Side-chain swaps in a minibinder against Tautomerase/MIF

The target was Tautomerase/MIF from Mytilinidiaceae.

Target sequence: MANPQSHISARSFEPTPRLLASALATGPAVETAKAIRPAYIPIHIDFRAVEQDYDEFCKQNQKLLQETLGRPAIILHKYTLLLQSGIFRLDSRTVMVGAVVLHKTDDLNSVIEGESGKKDLVWGEVGMVHFIPGNSSITSVGKGSVVCFIVFYGNVP

Starting binder sequence: MSEEKKEELEELLEEAGENTDVTFDDFMAMSPEEFEELFEKLEKSDGISNENLARLYMIYEEIKAQ

In silico complex, binder last:
């Protein structure tokens, strides 16, 4: 029987004005923090403003968030991640992530690979919010990078 | 370090699979060079998700910032 969370579809949302502003404000710190690793690396930046604005976005879109998740969820963890070419596999406990674009370059193409197949992930502009289903990986190809603030959701225990 | 963070670290180390010879105390005492070697080993294995390996990296950096 299919995992109920596997029916969650990837969804993307235009930035709110607050998310755009707070995401753009991280730019200098992101440029300083970028790493040389070939696939991915968590980075330490002050994301408190982005986190606050993401929380407000979720409140404003609570119905859509609940429809996307399908059931109550908890936050497992949250951090900022630089993605480059390679594979980023989600943990089996993660039913969805919300990813806010903080920074990106050209020349990175990403695909969500999950139980329902492959779907192109178009990162879009700074401040965009992406909901990505669990039981999936993000595979990226190219010389570029994207940096996201990511919130990981799991089932209520 | 909080009890909550310690429990998370211990769970992450257990999930690291066959590498049972890295204890909580070993991890707390690791040099940056030793941690980089551990990270590369785990990155190439299938025992831990990239999501959780990234969390382990964050915890190490937080410990060393103190």

Every structure and binding outcome here came from prediction, and none was measured.

The first design carried E36L/S49N, in binder helix 3 and the loop after it, and was predicted to bind about as well as its parent, the starting sequence. L36 gave up a salt bridge to target R37 and only grazed I41. N49 kept serine's hydrogen bond to target D91 and added contact with R89 and L90. Gains and losses may have cancelled, and neither swap was kept.

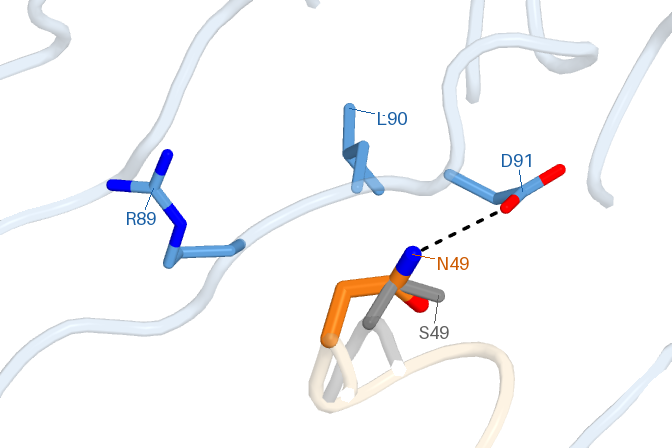
S49N beside target R89, L90 and D91, with the old side chain gray, the new one orange and target residues blue. Dashes in these pictures mark polar contacts in a single prediction; the text goes by what most predictions agree on, which may be fewer bonds.

Relative to the parent, I48E/M58S greatly weakened the predicted association. The backbone of binder loop residue I48 had hydrogen-bonded to target R89, while M58, in helix 4, had rested against target P42 and Y79. No reliable complex emerged. Losing hydrophobic side chains was a plausible cause, but either swap could have been responsible.

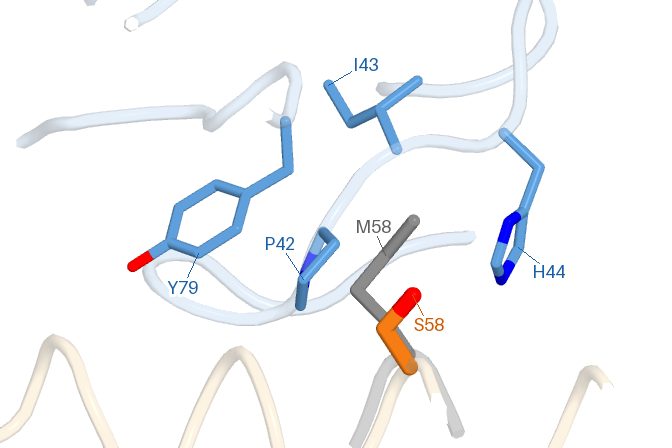
M58S with target P42, I43, H44 and Y79.

Once N50Y/E51Q was introduced in helix 4, the binder became far weaker in the prediction. N50 had hydrogen-bonded to target Y40 and the R89 backbone. E51 had hydrogen-bonded to target H77 and T94 and to the backbone at R89 and D91. The variant could not be placed with confidence, suggesting that added bulk, lost charge or both upset this polar network.

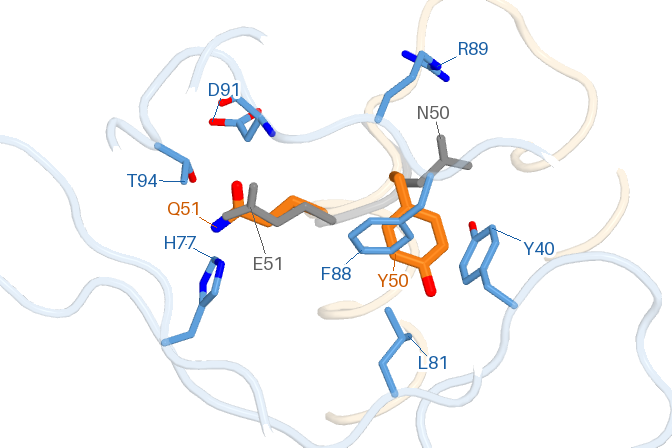
N50Y/E51Q laid onto the parent's pose, near target Y40, H77, F88, R89, D91 and T94.

With N50E swapped in, the binder ended up with stronger predicted binding. Glutamate lost the hydrogen bond to target Y40 but still bonded to the R89 backbone, lay against I87 and F88, and formed a salt bridge with R89. Pairing a carboxylate with that arginine probably supplied the gain. This design became the parent.

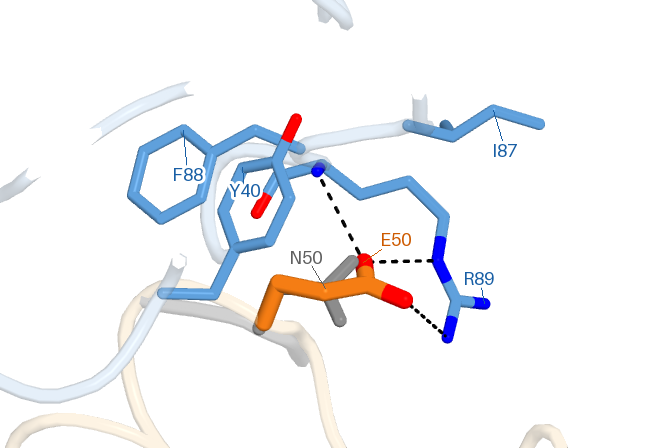
N50E among target Y40, I87, F88 and R89.

Against the new parent, E51W/M58T was predicted to leave a much poorer binder. No dependable pose was found. Tryptophan could hardly reproduce glutamate's bonds to target H77 and T94, and threonine offered less reach than methionine toward target Y79, though the two effects could not be separated.

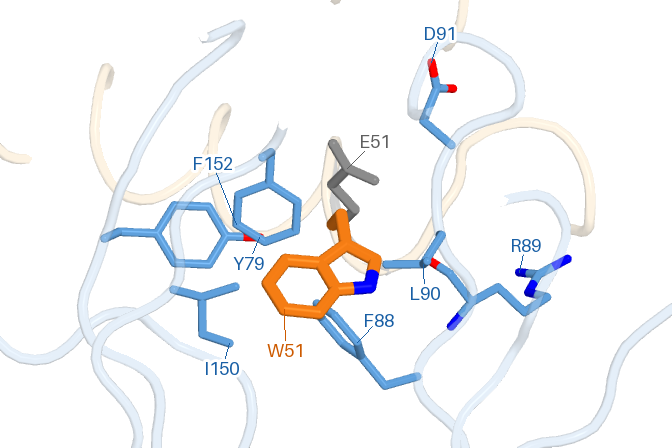
E51W laid onto the parent's pose, near target Y79, F88, R89, D91 and F152.

E8D, in helix 1, did not appreciably alter the predicted association. E8 had only brushed target H77, and the shorter aspartate made no lasting contact. The position appeared peripheral, and the parent was retained.

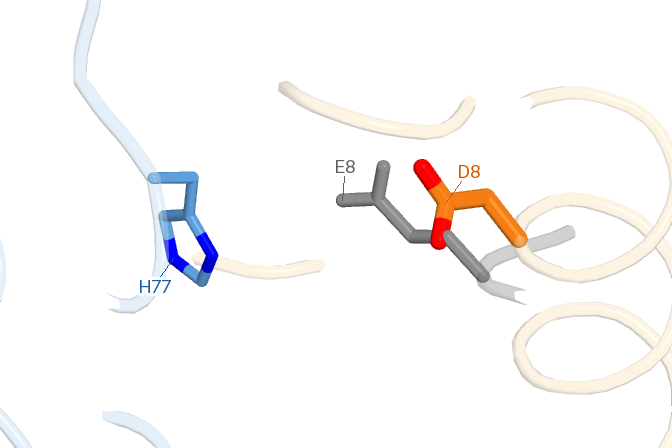
E8D and target H77.

Once E15G/E50L was introduced, the modelled binder became far weaker. E15, in helix 1, had sat near the like charge of target D91, so removing it might have eased repulsion, although glycine tends to destabilize helices. Leucine could not replace the salt bridge from E50 to target R89. The complex was too uncertain to show which mattered.

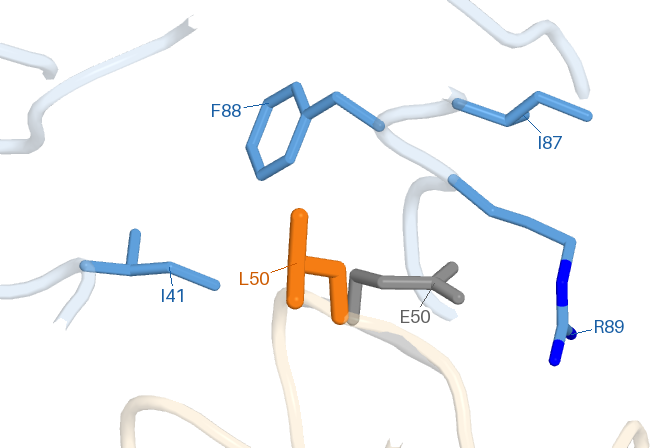
E50L with target I41, I87, F88 and R89.

With S49W/E50W, the binder ended up much weaker in the prediction. S49 had touched target R89 and D91, and E50 had paired with R89. Adjacent tryptophans removed that charge pair and may have crowded the start of helix 4, but there was no trustworthy pose to inspect.

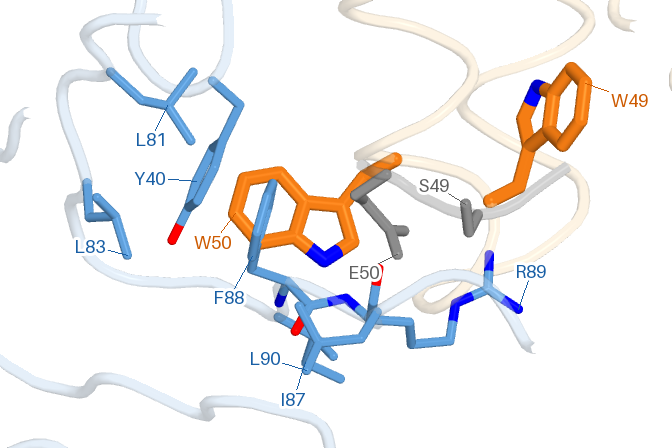
S49W/E50W laid onto the parent's pose, near target Y40, I87, F88, R89 and L90.

Against the parent, F39Y/S49V was predicted to give a better binder. In helix 3, Y39 kept phenylalanine's contact with target I41 and added a hydrogen bond to the backbone of target Y40. V49 lay against target R89 and D91, as serine had. The added hydroxyl was a plausible source of the gain, but neither swap was tested alone. Both were carried forward.

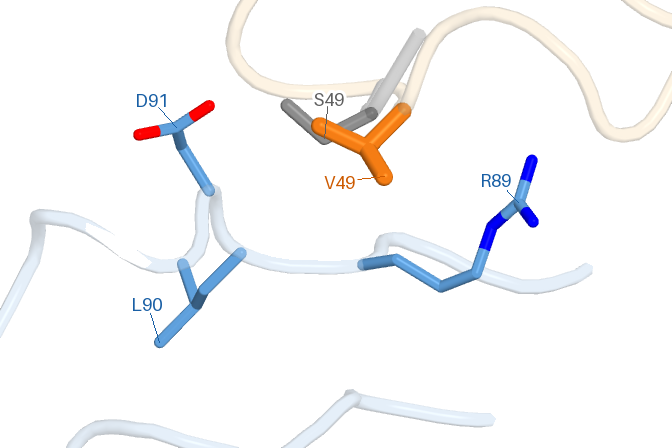
S49V beside target R89, L90 and D91.

Relative to this parent, E15D/E51R sharply weakened the predicted association, and no convincing complex formed. Aspartate preserved the charge at binder position 15, which had lain near target D91. The more drastic swap put a long, positive side chain where glutamate had bonded to target H77 and T94, making E51R the likelier cause.

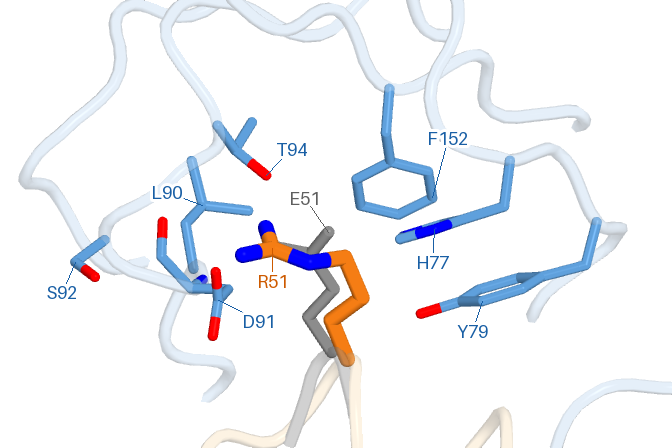
E51R laid onto the parent's pose, near target H77, Y79, D91, T94 and F152.

Once V49A/A54F was introduced, the binder became far weaker by prediction. A49 lost contact with target D91. In helix 4, A54 had sat against target P42 and Y79, and phenylalanine also reached L81, F88 and F152. However, the backbone hydrogen bond from binder E51 to target Y79 disappeared. The ring may have wedged the helix out of its preferred seat.

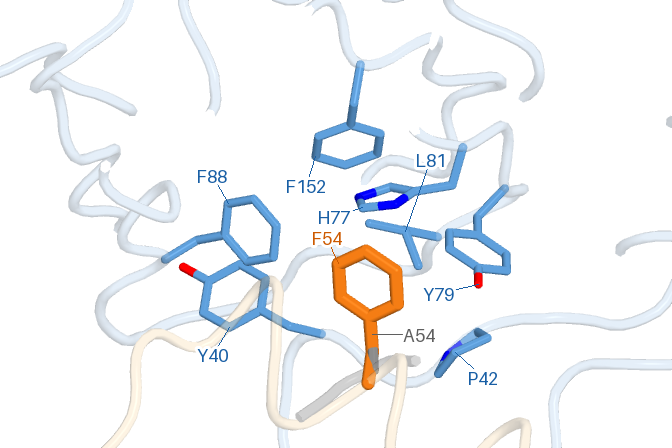
A54F among target P42, Y79, L81, F88 and F152.

With A54F/Y57F, the binder ended up weaker in the model. F57, further along helix 4, touched target R37, I41 and P42 just as tyrosine had. F54 reached target Y40, I41, L81 and F88 but left Y79, while binder E51 lost its contact with H77 and its bond to Y79. Bulk at position 54 was again the suspect.

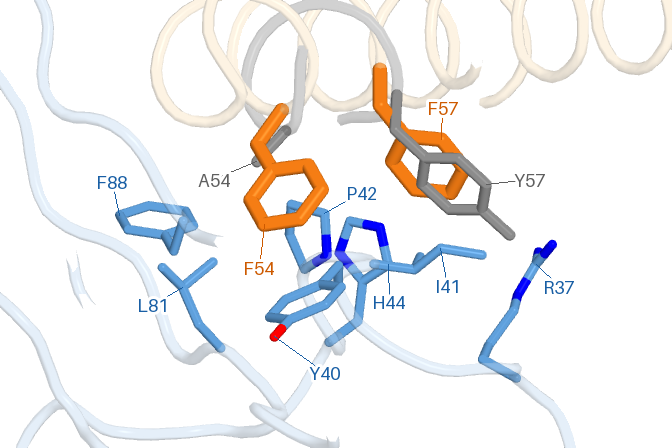
A54F/Y57F with target R37, Y40, I41, P42, L81 and F88.

Against the parent, E50N/E61D was predicted to leave a poorer binder. N50 hydrogen-bonded to the target backbone at I87 and R89 but could form no salt bridge. Late in helix 4, D61 traded a salt bridge with target R37 for a hydrogen bond to H44. Binder D46 also lost its pairing with R89. The result agreed with the earlier preference for E50, although E61D may have contributed.

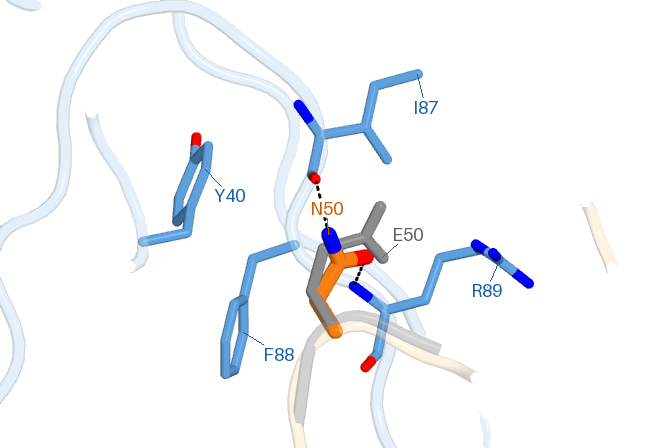
E50N near target Y40, I87, F88 and R89.

Relative to the parent, D46K/M58L strengthened the predicted association. In the loop, K46 replaced a salt bridge to target R89 with a backbone hydrogen bond and close contact to the same residue. L58 kept methionine's contacts with target P42 and Y79 but lost H44. Leucine may have fitted that nonpolar patch better, yet the contacts did not clearly explain the gain. This design became the parent.

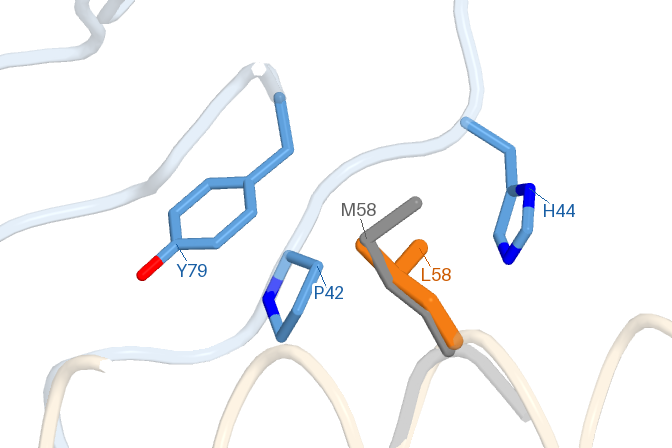
M58L with target P42, H44 and Y79.

Once E50Y was introduced, the binder became far weaker in the prediction. Tyrosine still lay against target I87 and F88 but lost both the salt bridge and the hydrogen bond to R89. Binder K46, I48 and V49 lost their hold on R89 too, suggesting that position 50 helped anchor the whole loop.

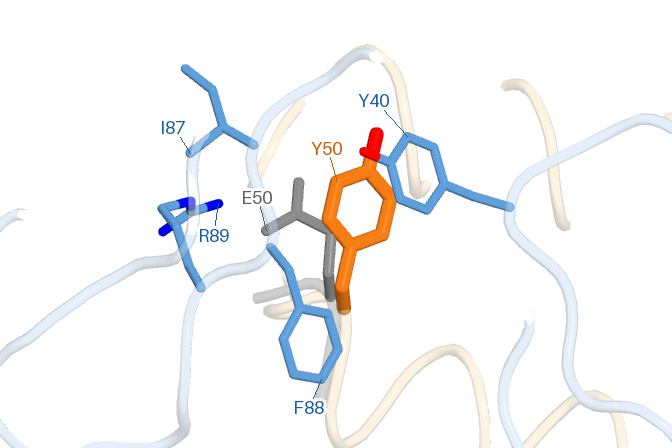
E50Y among target Y40, I87, F88 and R89.

With A54L swapped in, the binder ended up with much weaker predicted binding. Leucine kept alanine's contacts with target P42 and Y79 and added I41, L81 and F88, while binder E51 again lost its backbone bond to Y79. That bond had also vanished without cost in the first design, so its loss was probably only part of the explanation. As with phenylalanine, extra bulk seemed to disturb how helix 4 sat.

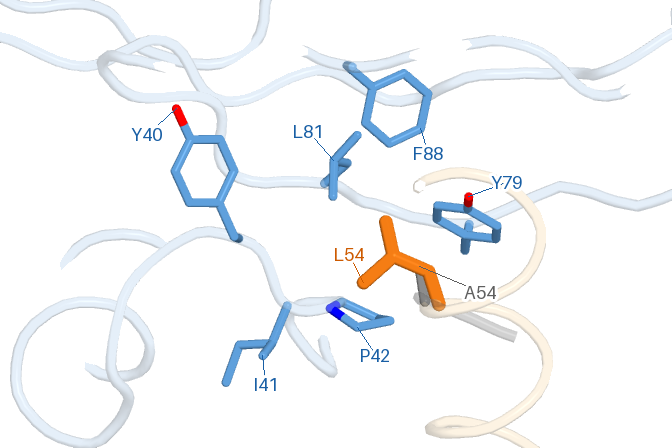
A54L among target Y40, I41, P42, Y79, L81 and F88.

The best design overall carried F39Y/D46K/S49V/N50E/M58L. It was predicted to bind far better than the starting sequence, with a confidently modelled interface.

Final binder sequence: MSEEKKEELEELLEEAGENTDVTFDDFMAMSPEEFEELYEKLEKSKGIVEENLARLYLIYEEIKAQ

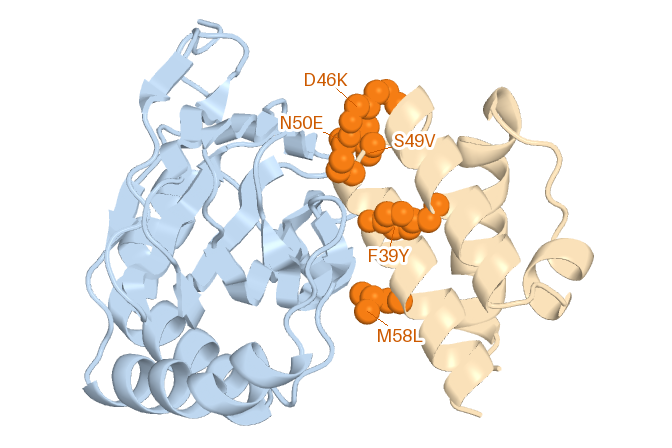
The whole final complex, with the target pale blue, the binder pale orange and side chains that differ from the start shown as orange spheres.

The predictions favored an interface carried by binder helix 4 and the loop before it. Position 50 was best as glutamate, paired with target R89, while aromatic or aliphatic replacements fared badly. E51, bonded to target H77 and T94, appeared worth preserving, since every design that changed it was predicted to bind far worse, though always with a second swap present. Position 54 favored small alanine against target P42 and Y79, and larger hydrophobic residues there added contacts while lowering predicted binding.

On evidence from paired swaps, the predictions also favored leucine at binder position 58 against target P42 and Y79, rather than serine or threonine. Y39 bonding to the backbone of target Y40, with K46 and V49 alongside target R89, belonged to favored pairs as well. The main things to avoid were bulk at binder positions 50 and 54 and loss of the carboxylates at 50 and 51.